A glutamate on a helix, beside an exposed stretch of strand, marks this site on an N-acetyltransferase from Veillonella sp. The binder is a nanobody. Its poses and outcomes here come from structure prediction, and none is measured in an assay.

Target sequence: MLDLIITVHDEANVGEIHAYTQDNVLAGRITYVKNDAHHITIEHTYVEEAFNGQGVGGQLVKAAIEYCEANNIKITPVCPYVVHYFEKHADEVASVLYK

Starting nanobody: QVQLQESGGGLVQAGGSLRLSCAASGRTSRSAAMGWFRQAPGKEREFVTAINWIGGSTNYADSVKGRFTISRDNAKNTAYLQMNSLKPEDTAVYYCAGSFLNSPTEAELYTYWGQGTQVTVSS

Computed backbone of the complex, before any changes:
Amino acid sequence: MLDLIITVHDEANVGEIHAYTQDNVLAGRITYVKNDAHHITIEHTYVEEAFNGQGVGGQLVKAAIEYCEANNIKITPVCPYVVHYFEKHADEVASVLYK
Amino acid sequence: QVQLQESGGGLVQAGGSLRLSCAASGRTSRSAAMGWFRQAPGKEREFVTAINWIGGSTNYADSVKGRFTISRDNAKNTAYLQMNSLKPEDTAVYYCAGSFLNSPTEAELYTYWGQGTQVTVSS
Repeated sequence: MLDLIITVHDEANVGEIHAYTQDNVLAGRITYVKNDAHHITIEHTYVEEAFNGQGVGGQLVKAAIEYCEANNIKITPVCPYVVHYFEKHADEVASVLYK
Repeated sequence: QVQLQESGGGLVQAGGSLRLSCAASGRTSRSAAMGWFRQAPGKEREFVTAINWIGGSTNYADSVKGRFTISRDNAKNTAYLQMNSLKPEDTAVYYCAGSFLNSPTEAELYTYWGQGTQVTVSS
């Protein structure tokens, strides 16, 4: 599994979560919109073609969950990848799923 | 889930030195920065220093500049805090923390926290 460095780029109304290699090469990212201070909607998950099949998407979603838990933020998944992830991992995502 | 483990705390005389370690484990990815905070009895937790995993840039509180040095070992996924010229005022529980942001100074911007290690500097 790739050794990735996760960064969060949070702005007023939108944000992104990026995964980089140690050589500062972007491997993937999640984009979200901020519904309010405690609620985001994850719209897109991008994995760079060179990094397909190496677990980048899963690491991004896990990082999003951890970030949101720590900041008391709930998630509405819209991105098909994240929707599928939340369906398959209901126990893991229960703490952050927007109800 | 990331787990942070501090080590290297203890009792040391004023003017002495101590090196703290913070090992990160439990997942294959890293947060953007690892930092140190400290809390003395009856005081609020305060920022000491942080280092970014990419590029190695550092940030220090004014009270420790020139005396403390943060460094990292990427192979061991470990950050170190070298504390020199220790003063009784440095007595505190030292906490390792991880953030998804570039070396923030505010504790609320840190996502992961260790259990803490006691540093006691006697006169």

Numbering is sequential along each chain, without an antibody scheme. At the start, the binder's CDR1 pairs its backbone with target Leu4 and Ile6, and its Arg27 forms a salt bridge with the glutamate, Glu66. CDR2 covers target Ile5, while CDR3 reaches both strand and helix. Mutations are always in the binder, and each variant is built on the baseline, the best design so far.

## T28I+T111H

T28I+T111H is predicted to make the binder less potent than the baseline. Thr28 in CDR1 grazes target Leu2, Asp3 and Gln59, and Thr111 in CDR3 rests on target Ala70. The variant has no reliable pose, leaving the cause unclear.

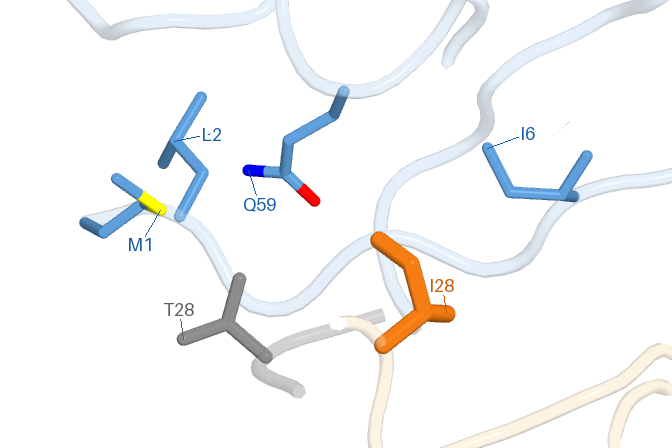
T28I overlaid on the earlier pose near target Leu2 and Gln59, with the old side chain gray, the new one orange and target residues blue. Throughout, dashed lines are the polar contacts of just the one model drawn; a bond that most other predictions lack is treated as absent in the text.

## S29R

Against the target, S29R is predicted to perform worse than the baseline. Ser29 lies against target Leu4 and Ile6. Arginine yields no trustworthy pose, and its charge may suit these nonpolar neighbours poorly.

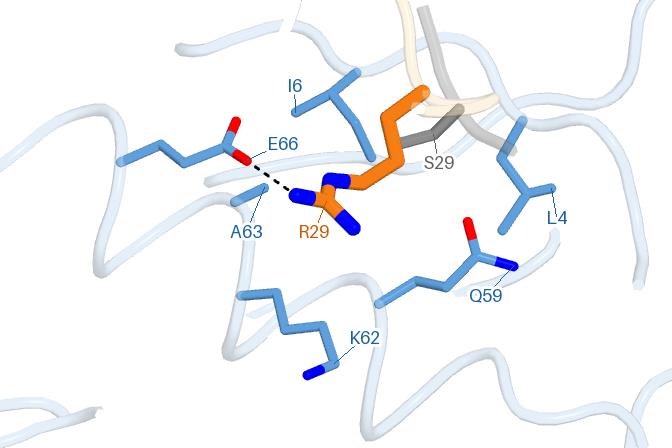
S29R near target Leu4, Ile6 and Glu66.

## T28Q+S29M

With T28Q+S29M, predicted engagement with the target fades. Longer side chains replace two small CDR1 residues near target Leu4, Ile6 and Gln59. The pose is uncertain, and neither mutation can be singled out.

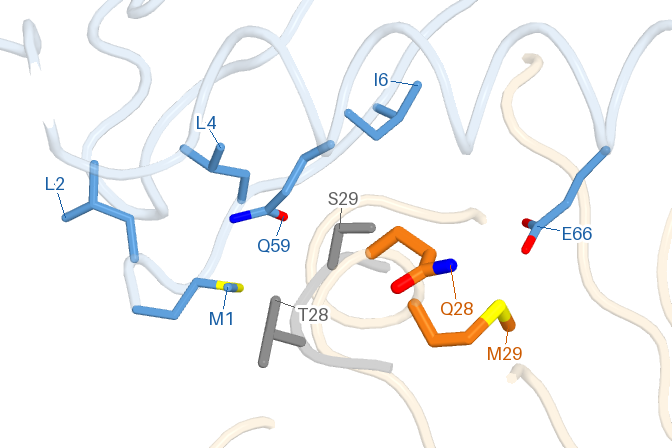
T28Q+S29M overlaid on the earlier pose near target Leu4, Ile6 and Gln59.

## R27N+F100Y

The predicted affinity of R27N+F100Y is essentially unaltered, and the baseline stays. Asn27 reduces the salt bridge with target Glu66 to a hydrogen bond. Tyr100 keeps the phenylalanine's contacts and also bonds to Glu66, while binder Tyr112 lets go of it. Gains and losses may cancel.

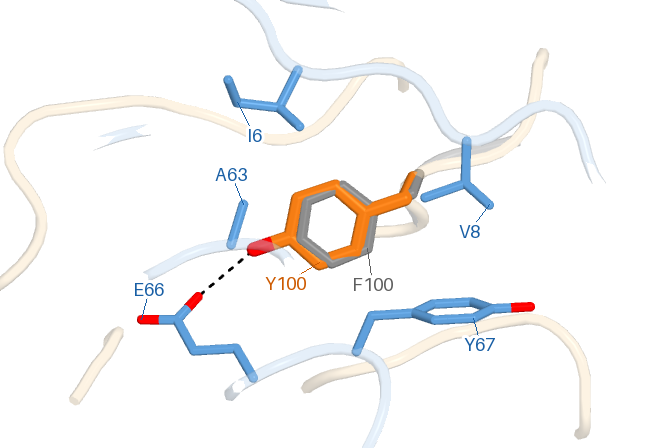
F100Y among target Ile6, Val8, Ala63, Glu66 and Tyr67.

## L101F

L101F is expected to bind far more strongly than the baseline. Leu101 in CDR3 touches only target Val8, whereas phenylalanine also reaches Asp10 and Tyr67, probably because its broad ring covers more surface. Binder framework residue Asn74 gains a hydrogen bond and packing with target Gln22. This variant becomes the baseline.

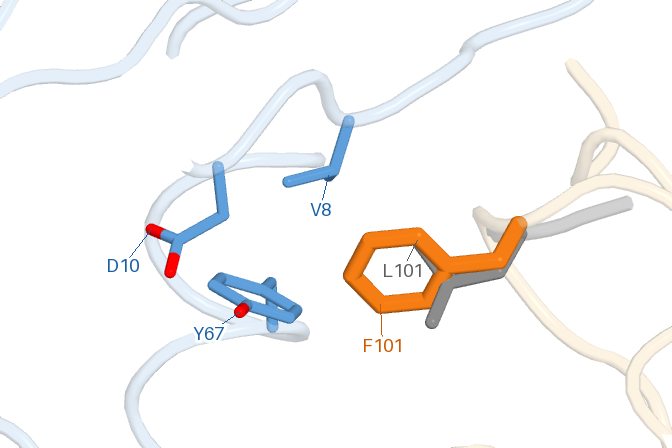
L101F beside target Val8, Asp10 and Tyr67.

## F101I

F101I is modelled to leave the binder far less potent. The ring spanning target Val8, Asp10 and Tyr67 is removed, and no dependable pose emerges. Together with the leucine result, this suggests that greasiness alone is insufficient here.

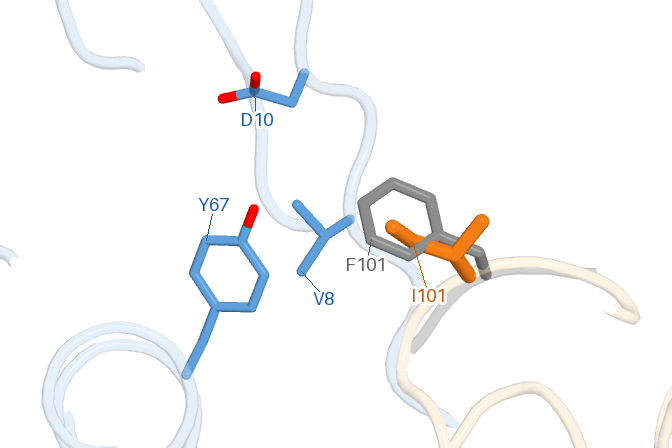
F101I beside target Val8, Asp10 and Tyr67.

## R30Q

R30Q performs worse than the baseline in the prediction. Gln30 retains the backbone bonds to target Leu4 and Ile6 and the packing on Ile5, but loses the salt bridge with Asp3. Binder Ser29 also drops a hydrogen bond to target Gln59. Glutamine apparently offers nothing in return.

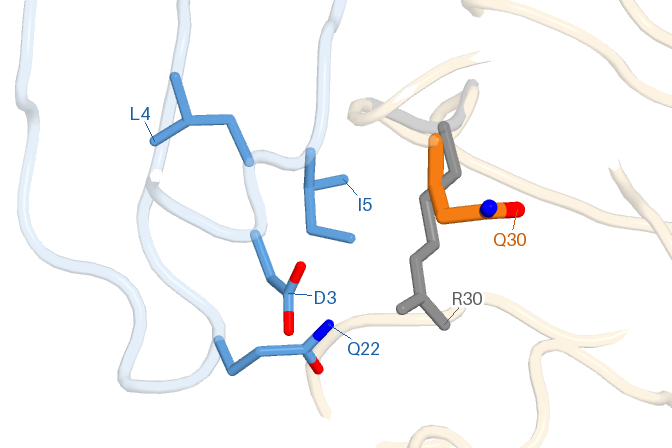
R30Q near target Asp3, Leu4 and Ile5.

## S31V+N102D

Predicted engagement falls sharply with S31V+N102D. Binder position 31 only brushes target Ile5 and Ile6 before and after, and position 102 has no stable contact. Binder Ser29 loses a backbone bond to target Gln59, and binder Phe100 leaves target Ala63, hinting at an indirect shift of the loops.

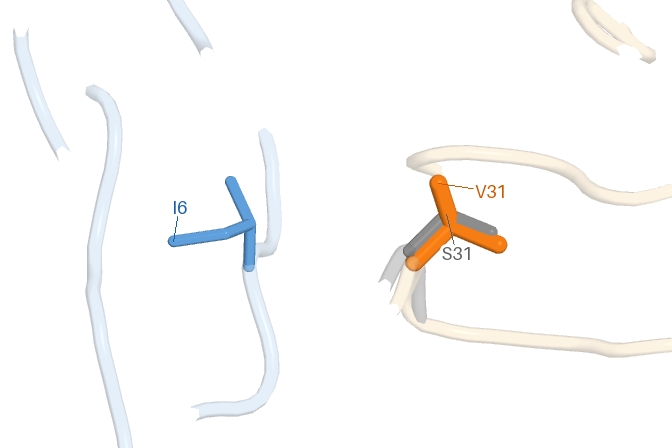
S31V next to target Ile6.

## S29Y+I54L

Predicted affinity improves with S29Y+I54L. Tyr29 trades serine's hydrogen bonds to target Gln59 for packing on Gln59 and Ala63 and a bond to Glu66. Leu54 in CDR2 keeps target Ile5, Tyr20 and Asn24 and adds Gln22, which binder Asn74 no longer packs against. Either mutation could be responsible, and both enter the baseline.

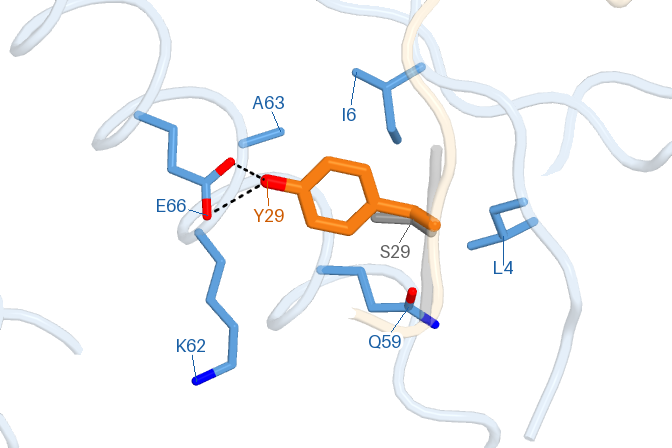
S29Y among target Leu4, Ile6, Gln59, Ala63 and Glu66.

## S31R

S31R is expected to bind much more weakly than the baseline. Unlike the marginal serine, Arg31 forms a salt bridge with target Glu66. However, binder Leu54, Phe100 and Phe101 lose their packing on target Gln22, Ala63 and Asp10, respectively. Accommodating the long side chain seems to cost more than the charge pair returns.

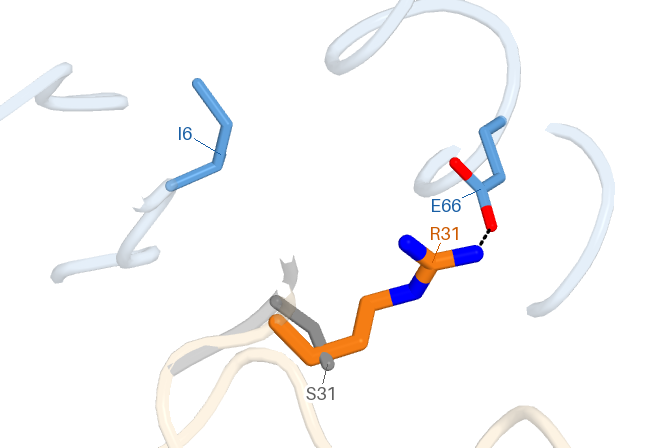
S31R near target Ile6 and Glu66.

## R30L+F100Y+S103K

R30L+F100Y+S103K is predicted to make the binder more potent. Leu30 gives up the salt bridge with target Asp3 but preserves the backbone pairing and Ile5 contact. Tyr100 adds packing and a hydrogen bond at target Glu66, as binder Tyr29 and Tyr112 lose their bonds to it. Position 103 still has no lasting contact. Credit cannot be divided, and all three join the baseline.

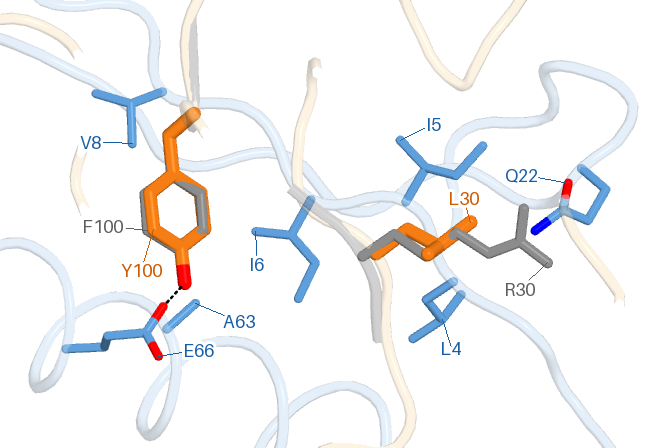
R30L+F100Y with target Leu4, Ile5, Ile6, Val8 and Glu66.

## T28I+L54I+Y112R

T28I+L54I+Y112R is modelled to perform far worse than the baseline. It removes Thr28's hydrogen bond to target Gln59, reshapes the side chain against target Tyr20, and adds a charge near target Glu66. Without a credible pose, the contacts cannot explain the drop.

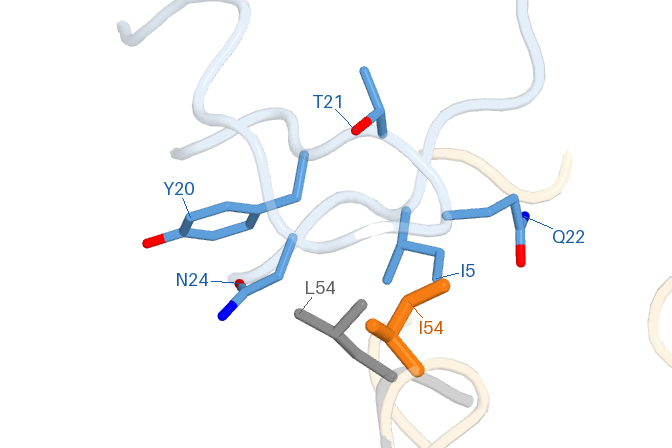
L54I overlaid on the earlier pose near target Ile5, Tyr20, Gln22 and Asn24.

## Y29S+A33S

With Y29S+A33S, predicted engagement intensifies. Ser29 only skims target Leu4, Ile6 and Gln59, where tyrosine packs firmly, and position 33 makes no consistent contact. Binder Thr28 switches from bonding with target Gln59 to packing against it. The contacts do not account for the gain, but both mutations enter the baseline.

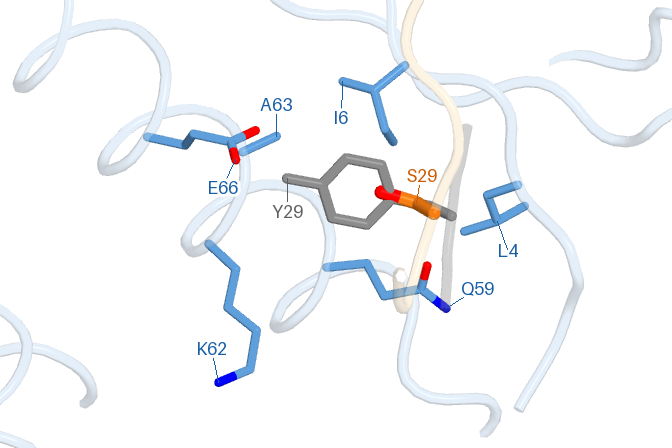
Y29S near target Leu4, Ile6 and Gln59.

## L30R+Y100F

Predicted affinity is compromised by L30R+Y100F. Arg30 restores the salt bridge with target Asp3, while Phe100 lacks the hydroxyl that bonds to target Glu66. Binder Thr111 also loses contact with Glu66. The result supports Leu30 and Tyr100 as a pair without separating them.

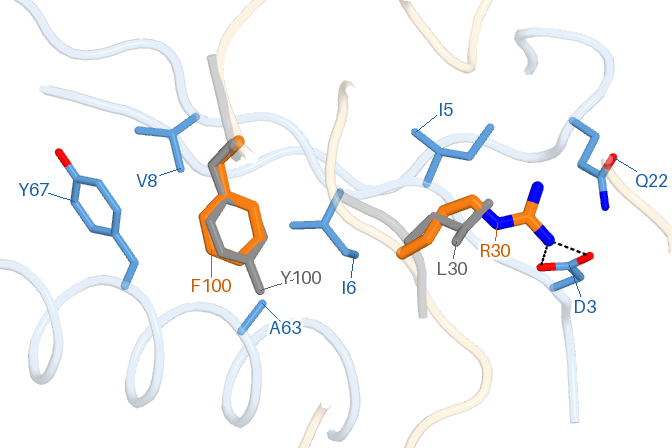
L30R+Y100F with target Asp3, Ile5, Val8 and Tyr67.

## R27K

R27K is predicted to bind more weakly than the baseline. Both side chains form a salt bridge with target Glu66, so the contacts leave the difference unexplained. Arginine's flat tip may offer better hydrogen-bond geometry.

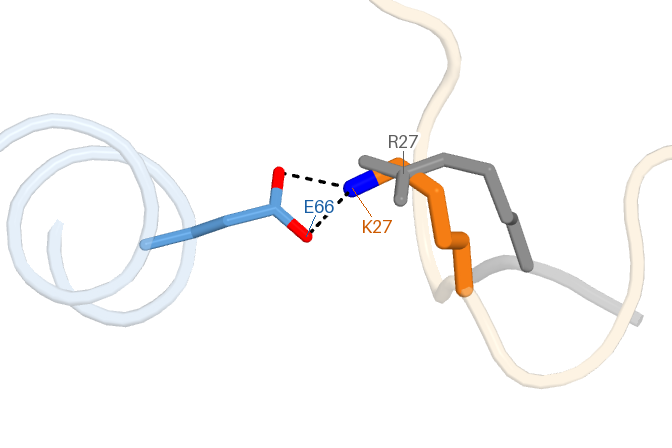
R27K facing target Glu66.

## L30R+L54V+Y100F

L30R+L54V+Y100F is expected to render the binder far less potent. Arg30 again reaches target Asp3 but now misses Ile5, and Phe100 loses target Ala63 as well as the Glu66 bond. The shorter Val54 no longer touches target Tyr20. Since L30R+Y100F alone costs less, valine probably adds to the loss.

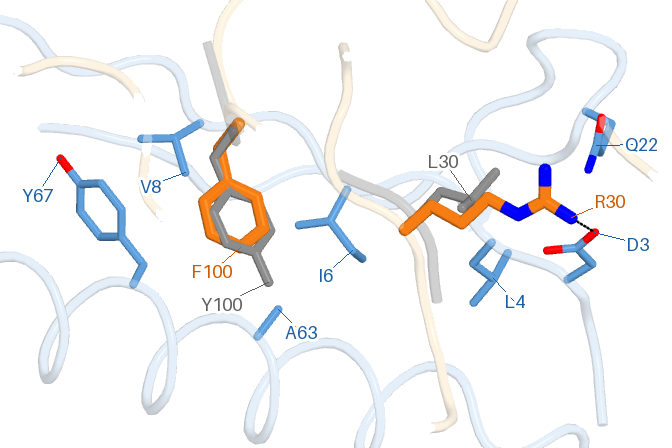
L30R+Y100F with target Asp3, Leu4, Val8 and Tyr67.

## S31K+F101I+T111G

S31K+F101I+T111G is computed to perform much worse than the baseline. It enlarges position 31, removes the ring against target Tyr67, and strips the side chain touching target Glu66 and Ala70. No convincing pose results. F101I, already costly alone, may be explanation enough.

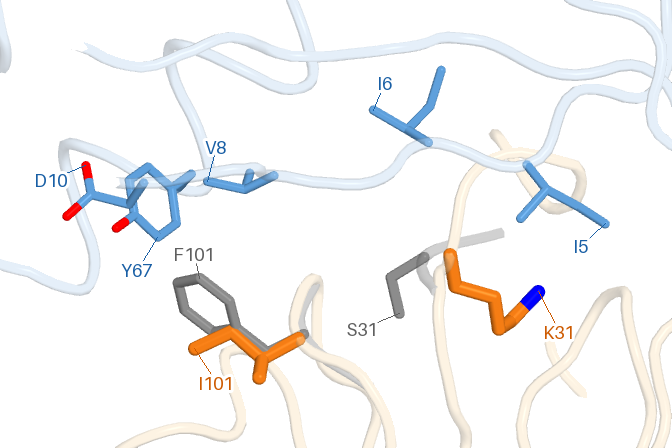
S31K+F101I overlaid on the earlier pose near target Ile6, Val8, Asp10 and Tyr67.

## L30I+T111W

Predicted engagement fades steeply with L30I+T111W. Isoleucine branches next to the backbone that pairs with target Leu4 and Ile6, and tryptophan adds bulk where threonine meets target Glu66 and Ala70. Either might disturb the fit, but the pose is too uncertain to tell.

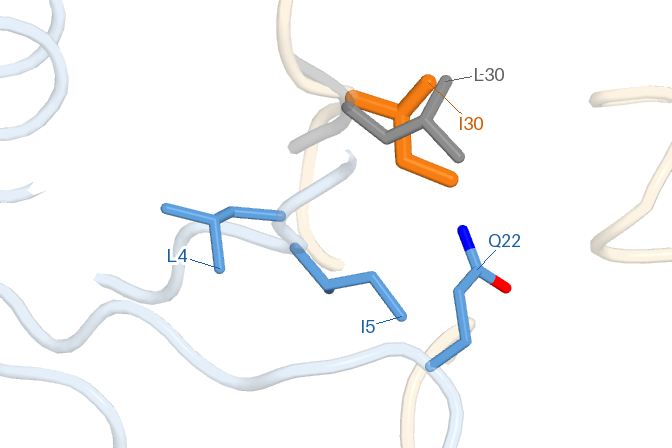
L30I near target Leu4, Ile5 and Gln22.

## The resulting design

The best design is the Y29S+A33S variant, which differs from the start by R30L+A33S+I54L+F100Y+L101F+S103K. It has a confidently modelled interface and is predicted to bind far better than the starting nanobody.

Final sequence: QVQLQESGGGLVQAGGSLRLSCAASGRTSLSASMGWFRQAPGKEREFVTAINWLGGSTNYADSVKGRFTISRDNAKNTAYLQMNSLKPEDTAVYYCAGSYFNKPTEAELYTYWGQGTQVTVSS

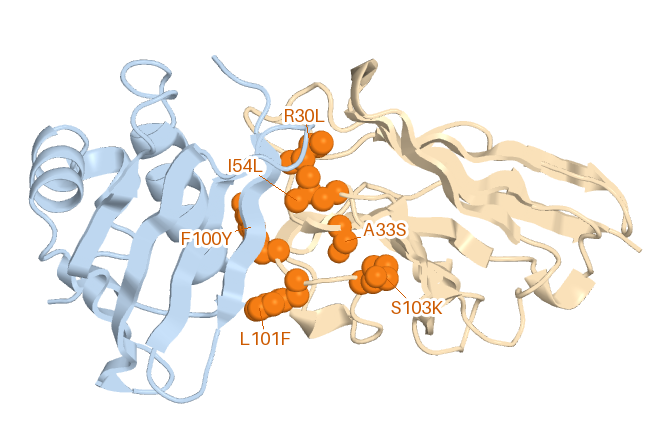
The final complex, with the target pale blue, the binder pale orange and side chains that differ from the start as orange spheres.

## What the target wants

The predictions favor a binder that pairs its backbone with target Leu4, Ile6 and Val8, here through binder positions 30, 32 and 100, and lays aromatic rings between strand and helix. Binder Phe101, against target Val8, Asp10 and Tyr67, gives the clearest single gain. Binder Tyr100, favored together with Leu30, packs alongside it and bonds to target Glu66, whose preferred charge partner is arginine at binder position 27.

Around target Ile5, the favored binder side chains are nonpolar: Leu30, Trp53 and Leu54, the last long enough to reach target Tyr20. Binder Asn74 adds a polar contact with target Gln22.

The predictions argue against isoleucine at 101, valine at 54, glutamine at 30, lysine at 27 and arginine at 29 or 31. Thr28, Ser31 and Thr111 are best retained, though most of that evidence comes from combined mutations. An added salt bridge appears to be a poor trade when it disturbs the surrounding packing.